Mutating an antibody Fv against a bacterial translation elongation factor-like protein

The target is a bacterial translation elongation factor-like protein, or possibly one domain of it: MAEELIGKVVHYFNKIGVVVVKVEKGSLAVGDKIKFRHGEHEFEQAVESLQIEKEAVDSIKKGKEAGLKVNEAVKEGWEVYKIA

The starting Fv has these heavy and light chains: VH: DVQLQESGPSLVKPSQTLSLTCSVTGDSISSGYWSWIRKFPGNRLEYMGYVGFGELTDYNPSLKSRISITRDTSKNQYYLDLNSVTTEDTATYYCANGGMDYWGQGTLVTVSA VL: DIVLTQSPATLSVTPGNSVSLSCRASQSVARNLHWYQQKSHESPRLLIKFGSRLVSGIPSRFSGSGSGTDFTLSINSVETEDFGMYFCQQRVLFSSTFGGGTKLEIK

Structure prediction before any mutation:
């Protein structure tokens, strides 16, 4: 399955399980399947929701940041891939 | 495929704690989020809350003082505890996965003196 | 909290006719609105996710539309197996809520 690097984790709110992802290439949308990766650790999940400043959004493009819930813990600097 | 099954008492007295178990097969509860929902007489659904990885929880504000959702990853089970029940807590209780595309069969709990 | 208001509360229909069910949110949920069917003595069944995405295995006579605050579930040519309750649900990040439901019954 093709993987496209689209951005990175720029912040993680561990008490509520929410990351902030910055998109550096392409786009990120609700319903996408994504992968978080750092070194040998990785996991996949769906994007169930996206928020900017407490408001729900459908998608974000290059240069934008949004919050989303993660299914496992991550840290700043982790890579985010979109899976075809 | 993912399967969820609720278990616990069908009758609870007022002021007691309602305690239910959701047993999960076909997926691990160690990641993601795992929910409880209830349906009242009259067909109203209420989202109760979830427990997720790292023991993260979020609860319906109307229940926050009385509800606890916990998990045991070694048994692949998660639990609902609802304290100080009244007859208004009579409902069918469901567990469901994070995407809510898989639900248990539901268990009717009656709160009656 | 986000309140979801479904209308009508009850909808009587003769099989073969088409219907539309409404769900309105008290504030924008973007496309984070999902539709469920619940028949008597069954668990809820997810039909439509993210406003308009038909779940695999659900008949194509079901469709969803809308975003933001106004959403519609449409059933083209209702079949006898379709009678039951229909619920909308929002899942933005936290504080998920359901609408009050629409009962679809035979006319």
């Amino acid at each position: 399955m093709a993987e496209e690097l689209i951005g990175k984790v720029v912040h993680y709110f561990n008490k509520i399980g929410v990351v902030v992802v910055k998109v550096e290439k392409g786009s990120l949308a609700v319903g996408d399947k994504i992968k978080f990766r750092h070194g040998e650790h990785e996991f996949e999940q769906a994007v169930e929701s996206l928020q900017i400043e407490k408001e729900a959004v459908d998608s974000i493009k290059k240069g934008k940041e949004a919050g989303l819930k993660v299914n496992e813990a991550v840290k700043e600097g982790w890579e985010v891939y979109k899976i075809a | 495929d993912v399967q969820l099954q609720e278990s616990g008492p069908s009758l609870v007295k007022p002021s007691q704690t309602l305690s239910l178990t959701c047993s999960v097969t076909g997926d691990s509860i160690s990641s993601g989020y795992w929910s409880w929902i209830r349906k009242f007489p009259g067909n109203r659904l209420e989202y109760m809350g979830y427990v997720g990885f790292g023991e993260l929880t979020d609860y319906n504000p109307s229940l926050k003082s009385r509800i606890s959702i916990t998990r045991d990853t070694s048994k692949n089970q998660y639990y609902l505890d609802l304290n100080s029940v009244t007859t208004e807590d009579t409902a069918t209780y469901y567990c469901a996965n994070g995407g809510m595309d898989y639900w248990g069969q539901g268990t009717l709990v009656t709160v009656s003196a | 909290d986000i309140v979801l208001t479904q209308s009508p509360a009850t909808l009587s229909v003769t099989p073969g006719n088409s219907v539309s069910l409404s769900c309105r949110a008290s504030q924008s949920v973007a496309r984070n609105l999902h539709w469920y069917q619940q028949k008597s003595h069954e668990s809820p069944r997810l039909l439509i996710k993210f406003g308009s995405r038909l779940v695999s295995g659900i008949p194509s006579r079901f469709s969803g539309s809308g975003s933001g605050t106004d959403f519609t579930l449409s059933i083209n040519s209702v079949e006898t197996e379709d009678f039951g309750m229909y619920f909308c649900q929002q899942r933005v990040l936290f504080s998920s809520t359901f609408g009050g439901g629409t009962k679809l019954e035979i006319k």

The site spans target strands carrying Val18 and Lys69 and loops carrying hydrophobic Ile16 and Val30, polar Ser49 and Asn71, and acidic Glu48, Asp58 and Glu72. Antibody residues are marked heavy or light and numbered sequentially along each chain. Every structure and binding outcome described here is computed rather than measured. The starting Fv is the initial running best, the design from which each mutant is made and against which it is judged.

The first mutant changes heavy Phe53 to Met, Leu56 to Tyr and Gly99 to Ser, and light Phe50 to Tyr. Predicted binding is greatly reduced, and no reliable pose emerges. Heavy Phe53 normally lies against target Val70 through Ala73, and flexible Met may replace its flat ring poorly, though the other mutations could also contribute.

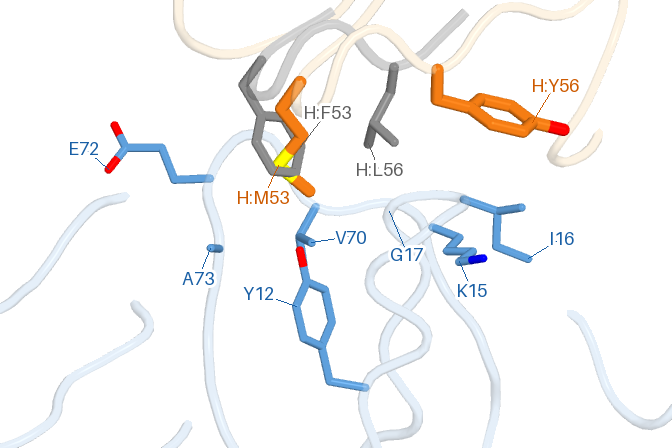
Heavy Phe53 to Met and Leu56 to Tyr near target Ile16 and Val70, with old side chains gray, new ones orange and target residues blue. Each close-up shows one of several predicted models, with close polar atoms joined by dashes; the discussion ignores those that don't recur across predictions.

Heavy Gly32 to Met and Leu56 to Asp come with light Asn32 to Arg and Leu93 to Trp. The predicted effect is strongly negative, leaving the pose uncertain. Heavy Gly32 and light Leu93 ordinarily make backbone hydrogen bonds to target Asn71 and Lys69 respectively, close approaches that added bulk may obstruct.

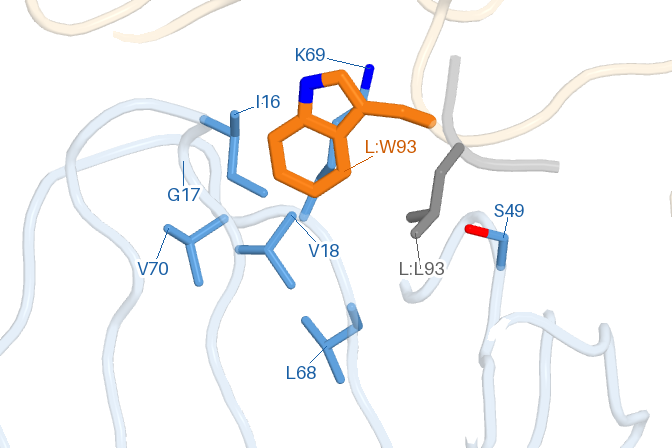
Light Leu93 to Trp, overlaid on the earlier pose near target Val18 and Lys69.

With heavy Ser31 to Arg and Tyr33 to Phe, plus light Arg31 to Lys and Phe94 to Leu, predicted binding is reduced. Lacking a hydroxyl, heavy Phe33 loses the hydrogen bond to the target Val70 backbone. Light Lys31 drops a backbone bond to target Asp58, and light Leu94 no longer reaches target Val18. Any of these losses could matter.

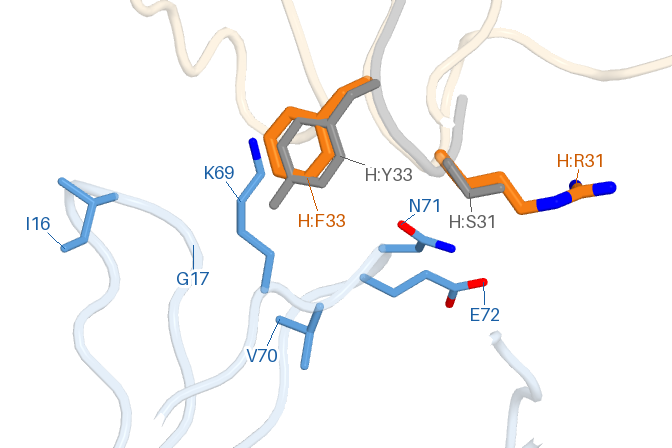
Heavy Tyr33 to Phe and Ser31 to Arg beside target Lys69, Val70 and Glu72.

Changing heavy Tyr50 to Phe and light Arg31 to Gln, Asn32 to Lys and Arg91 to Asp has a large negative predicted effect. The complex cannot be modelled confidently. Light Arg91 forms a salt bridge with target Glu48 in the running best, and Asp would plausibly turn attraction into repulsion.

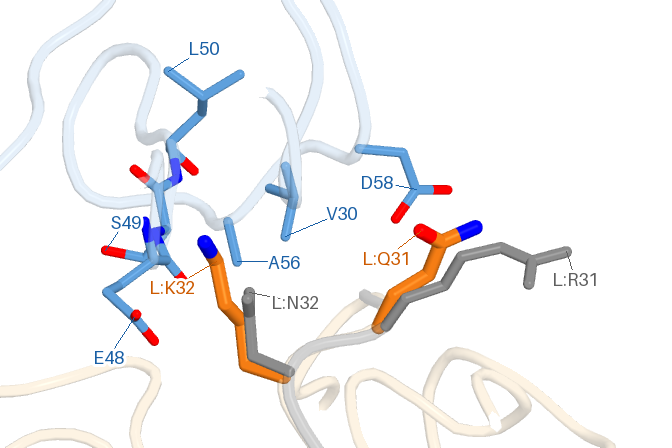
Light Asn32 to Lys and Arg31 to Gln, overlaid on the earlier pose near target Ser49 and Asp58.

Pairing heavy Ser31 to Arg with heavy Asp58 to Asn improves predicted binding, making this the running best. Heavy Arg31 adds a salt bridge to the existing contact with target Glu72. Heavy position 58 has no stable contact before or after, although removing its negative charge may suit this acidic site.

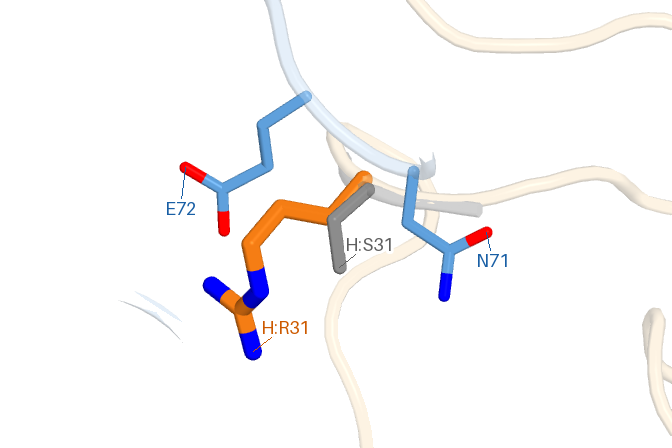
Heavy Ser31 to Arg beside target Asn71 and Glu72.

Heavy Tyr33 to His accompanies light Asn32 to Ala, Val92 to Leu and Leu93 to Ile. The predicted effect is positive, and all four are carried forward. Heavy His33 stays against target Lys69 but hydrogen-bonds to Asn71 instead of Val70. Light Leu92 settles against target Ala56, while light Ala32 only grazes target Ser49. Light Ile93 shifts a backbone bond from target Lys69 to Gln51 and gains contact with Val18 and Leu68, suggesting a better hydrophobic fit.

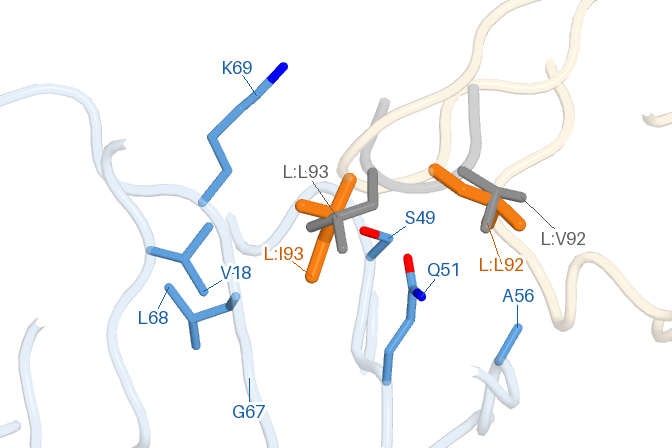
Light Leu93 to Ile and Val92 to Leu among target Val18, Gln51, Ala56 and Leu68.

The next mutant takes heavy Gly32 to Leu and Gly99 to Asn, and light Ala30 to Trp and Arg91 to His. Predicted binding is sharply reduced, with no dependable pose. Trp may not fit where light Ala30 meets target Ala56 through Asp58, and short, mostly neutral His is unlikely to preserve the bridge to target Glu48.

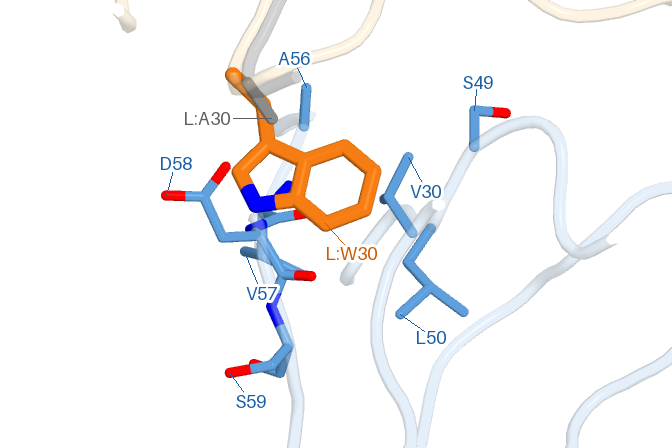
Light Ala30 to Trp, overlaid on the earlier pose near target Ala56 through Asp58.

For heavy Phe53 to Arg and Leu56 to Asn with light Ala30 to Lys and Leu92 to Lys, the predicted effect is strongly negative. The Fv's placement is uncertain. All four put polar or charged groups where nonpolar ones pack, including two against target Ala56, so positive charge alone seems insufficient at this site.

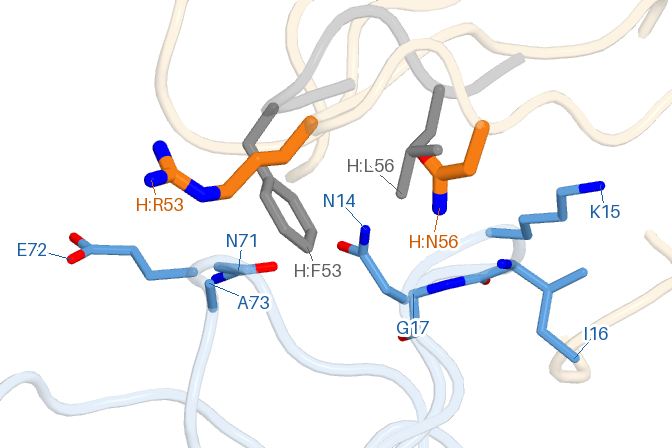
Heavy Phe53 to Arg and Leu56 to Asn near target Lys15 and Glu72.

Mutating heavy Gly32 to Trp and Phe53 to Leu, with light Arg31 to Gln and Arg91 to Leu, greatly reduces predicted binding. No trustworthy pose results. Likely causes include losing the light arginines' salt bridges to target Asp58 and Glu48, and crowding target Asn71 with Trp.

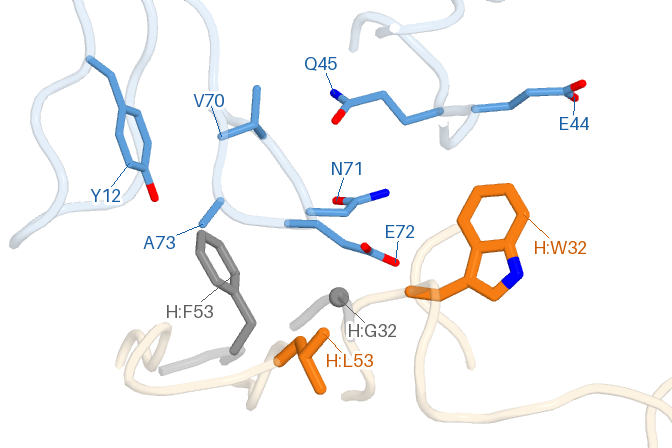
Heavy Phe53 to Leu and Gly32 to Trp near target Val70 through Ala73.

Heavy Tyr50 to Trp joins light Ala30 to Leu, Arg53 to Val and Arg91 to His. Predicted binding is again much reduced, and the pose is unresolved. Val cannot reproduce the hydrogen bond from light Arg53 to the target Gly31 backbone, and the bridge to target Glu48 is probably lost.

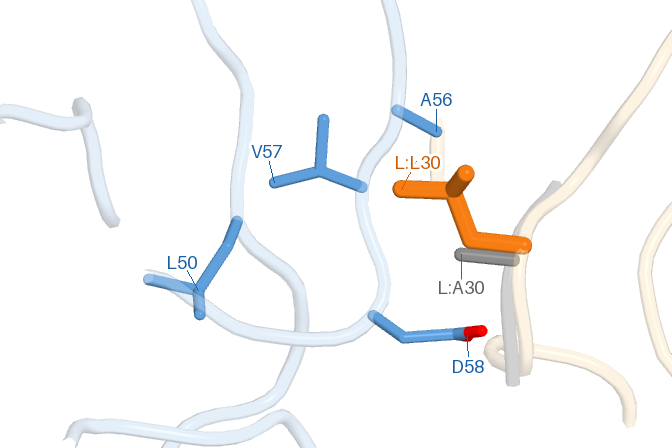
Light Ala30 to Leu, overlaid on the earlier pose near target Ala56 and Val57.

Another mutant combines heavy Arg31 to Ser and Tyr50 to Gln with light Ala30 to Tyr and Arg53 to Ser. Its predicted effect is large and negative. Light Tyr30 gains a hydrogen bond to the target Ala56 backbone, but light Ser53 loses target Gly31. Bonds from light Arg31 and Ser67 to target Asp58, and from light Ile93 to target Gln51, also disappear, perhaps because the ring displaces its neighbours.

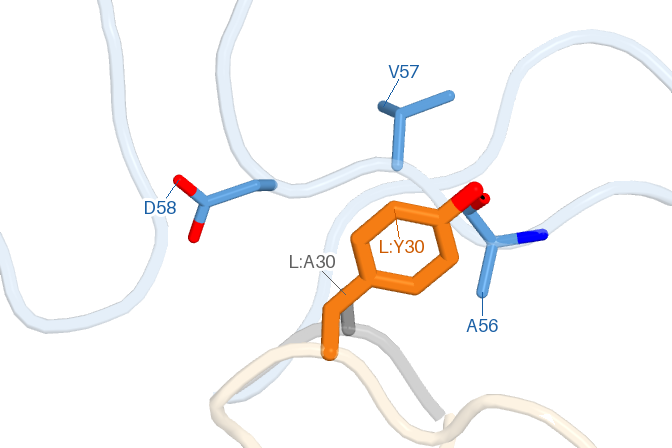
Light Ala30 to Tyr beside target Ala56, Val57 and Asp58.

With heavy Tyr50 to Pro and Leu56 to Phe, plus light Phe50 to Met and Phe94 to Val, predicted binding is severely reduced. Without a reliable pose, only the old contacts offer clues: light Phe50 covers target Val30, Gly31 and Glu48, and light Phe94 covers target Ile16 and Val18. Removing both rings may loosen this packing, while Pro may distort the heavy chain.

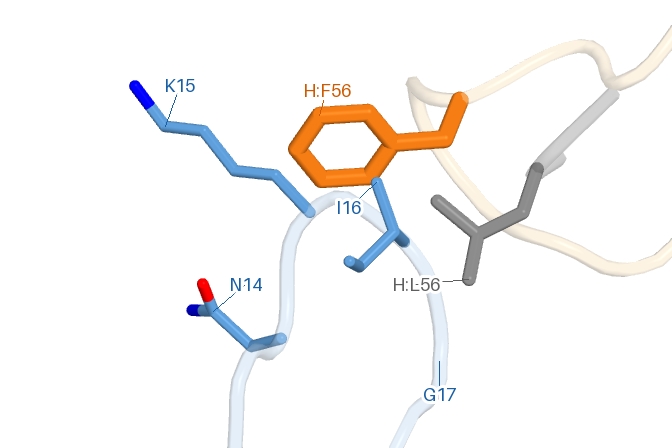
Heavy Leu56 to Phe, overlaid on the earlier pose near target Lys15 and Ile16.

Reverting heavy Arg31 to Ser, heavy His33 to Tyr and light Ala32 to Asn, alongside heavy Leu56 to Ala, has a strongly negative predicted effect. Heavy Ser31 only brushes target Glu72, heavy Tyr33 trades the target Asn71 bond for bonds to the Gly17 and Val70 backbones, and heavy Ala56 touches target Ile16 instead of Lys15. Light Asn32 gains packing, so the contacts do not readily explain so large a decline.

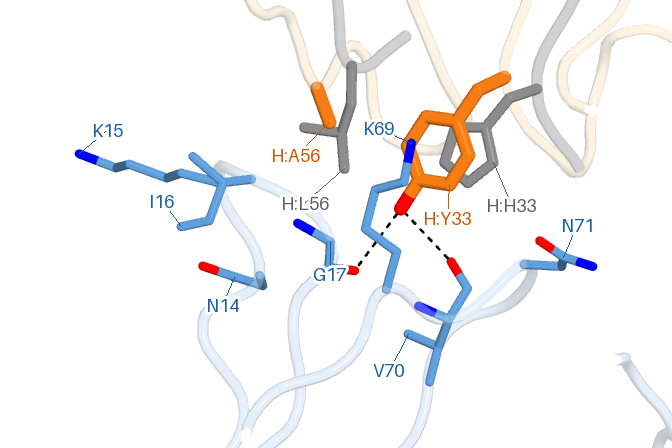
Heavy His33 to Tyr and Leu56 to Ala near target Lys15, Ile16 and Asn71.

Heavy Arg31 to Gly, Gly32 to Ser and Gly99 to Thr come with light Phe50 to Tyr. Predicted binding is reduced. Heavy Ser32 keeps the backbone bond to target Asn71, and light Tyr50 adds a hydrogen bond to target Glu48. Heavy Gly31, however, gives up most contact with target Glu72, which may outweigh that gain.

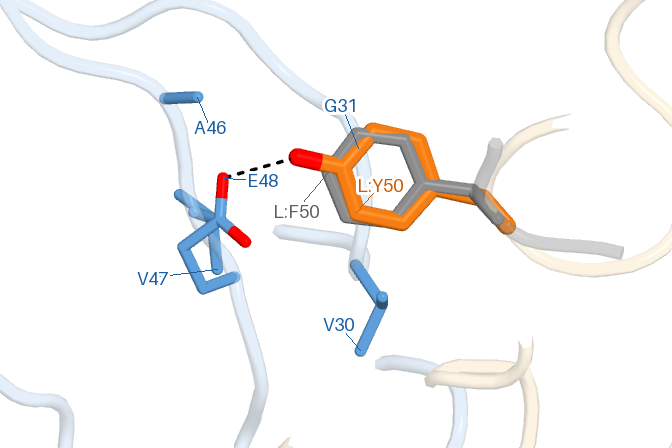
Light Phe50 to Tyr beside target Val30, Gly31 and Glu48.

Heavy Leu56 to Ile joins light Arg31 to Lys, Leu33 to Phe and Arg53 to Gln. Predicted binding is improved, and this mutant becomes the running best. Heavy Ile56 reaches target Ile16 as well as Lys15. Light Lys31 loses the salt bridge to target Asp58 but keeps the backbone bond and meets target Val30, while light Gln53 preserves the bond to target Gly31. Light Phe33 has no stable target contact, yet may help light Phe50 extend onto target Ala46 and Val47.

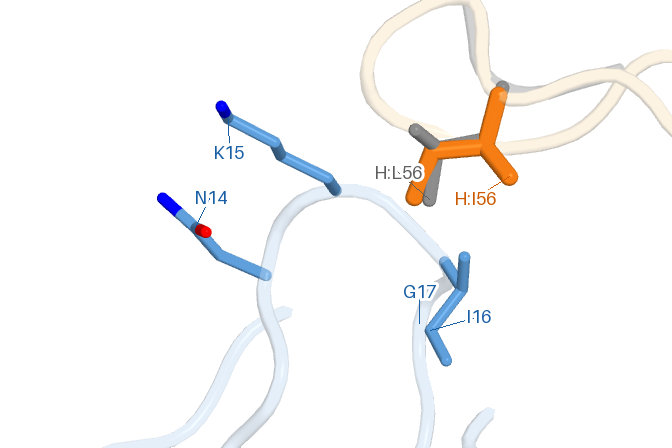
Heavy Leu56 to Ile beside target Lys15 and Ile16.

This mutant is the best overall, with predicted binding greatly improved over the start: VH: DVQLQESGPSLVKPSQTLSLTCSVTGDSISRGHWSWIRKFPGNRLEYMGYVGFGEITNYNPSLKSRISITRDTSKNQYYLDLNSVTTEDTATYYCANGGMDYWGQGTLVTVSA VL: DIVLTQSPATLSVTPGNSVSLSCRASQSVAKAFHWYQQKSHESPRLLIKFGSQLVSGIPSRFSGSGSGTDFTLSINSVETEDFGMYFCQQRLIFSSTFGGGTKLEIK

It carries heavy Arg31, His33, Ile56 and Asn58, and light Lys31, Ala32, Phe33, Gln53, Leu92 and Ile93.

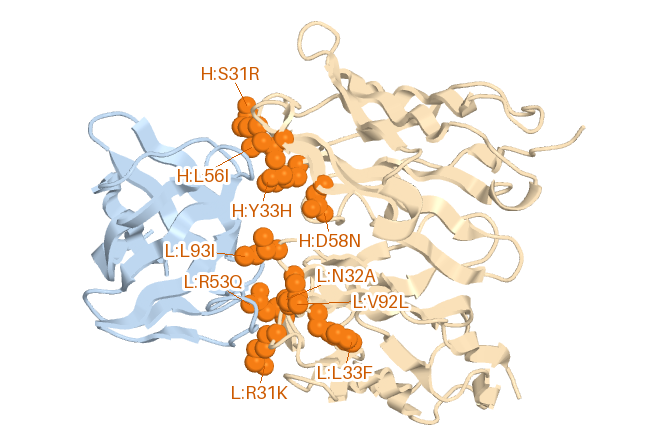
The final complex, with the target pale blue, the Fv pale orange and side chains that differ from the start as orange spheres.

The predictions favor light Arg91 opposite target Glu48 and heavy Arg31 against target Glu72, although the latter salt bridge does not persist. They favor aromatic rings at heavy 53 and light 50 and 94, and branched hydrophobic side chains at heavy 56 and light 92 and 93, facing target Ile16, Ala56 and Leu68 respectively. Heavy 33 and light 53 suit hydrogen-bonding side chains directed at target Asn71 and Gly31. The predictions disfavor bulk at heavy Gly32 or light Ala30, replacing light Arg91, and putting charges at nonpolar packing positions. Because the mutations come in groups, each of these preferences remains an inference.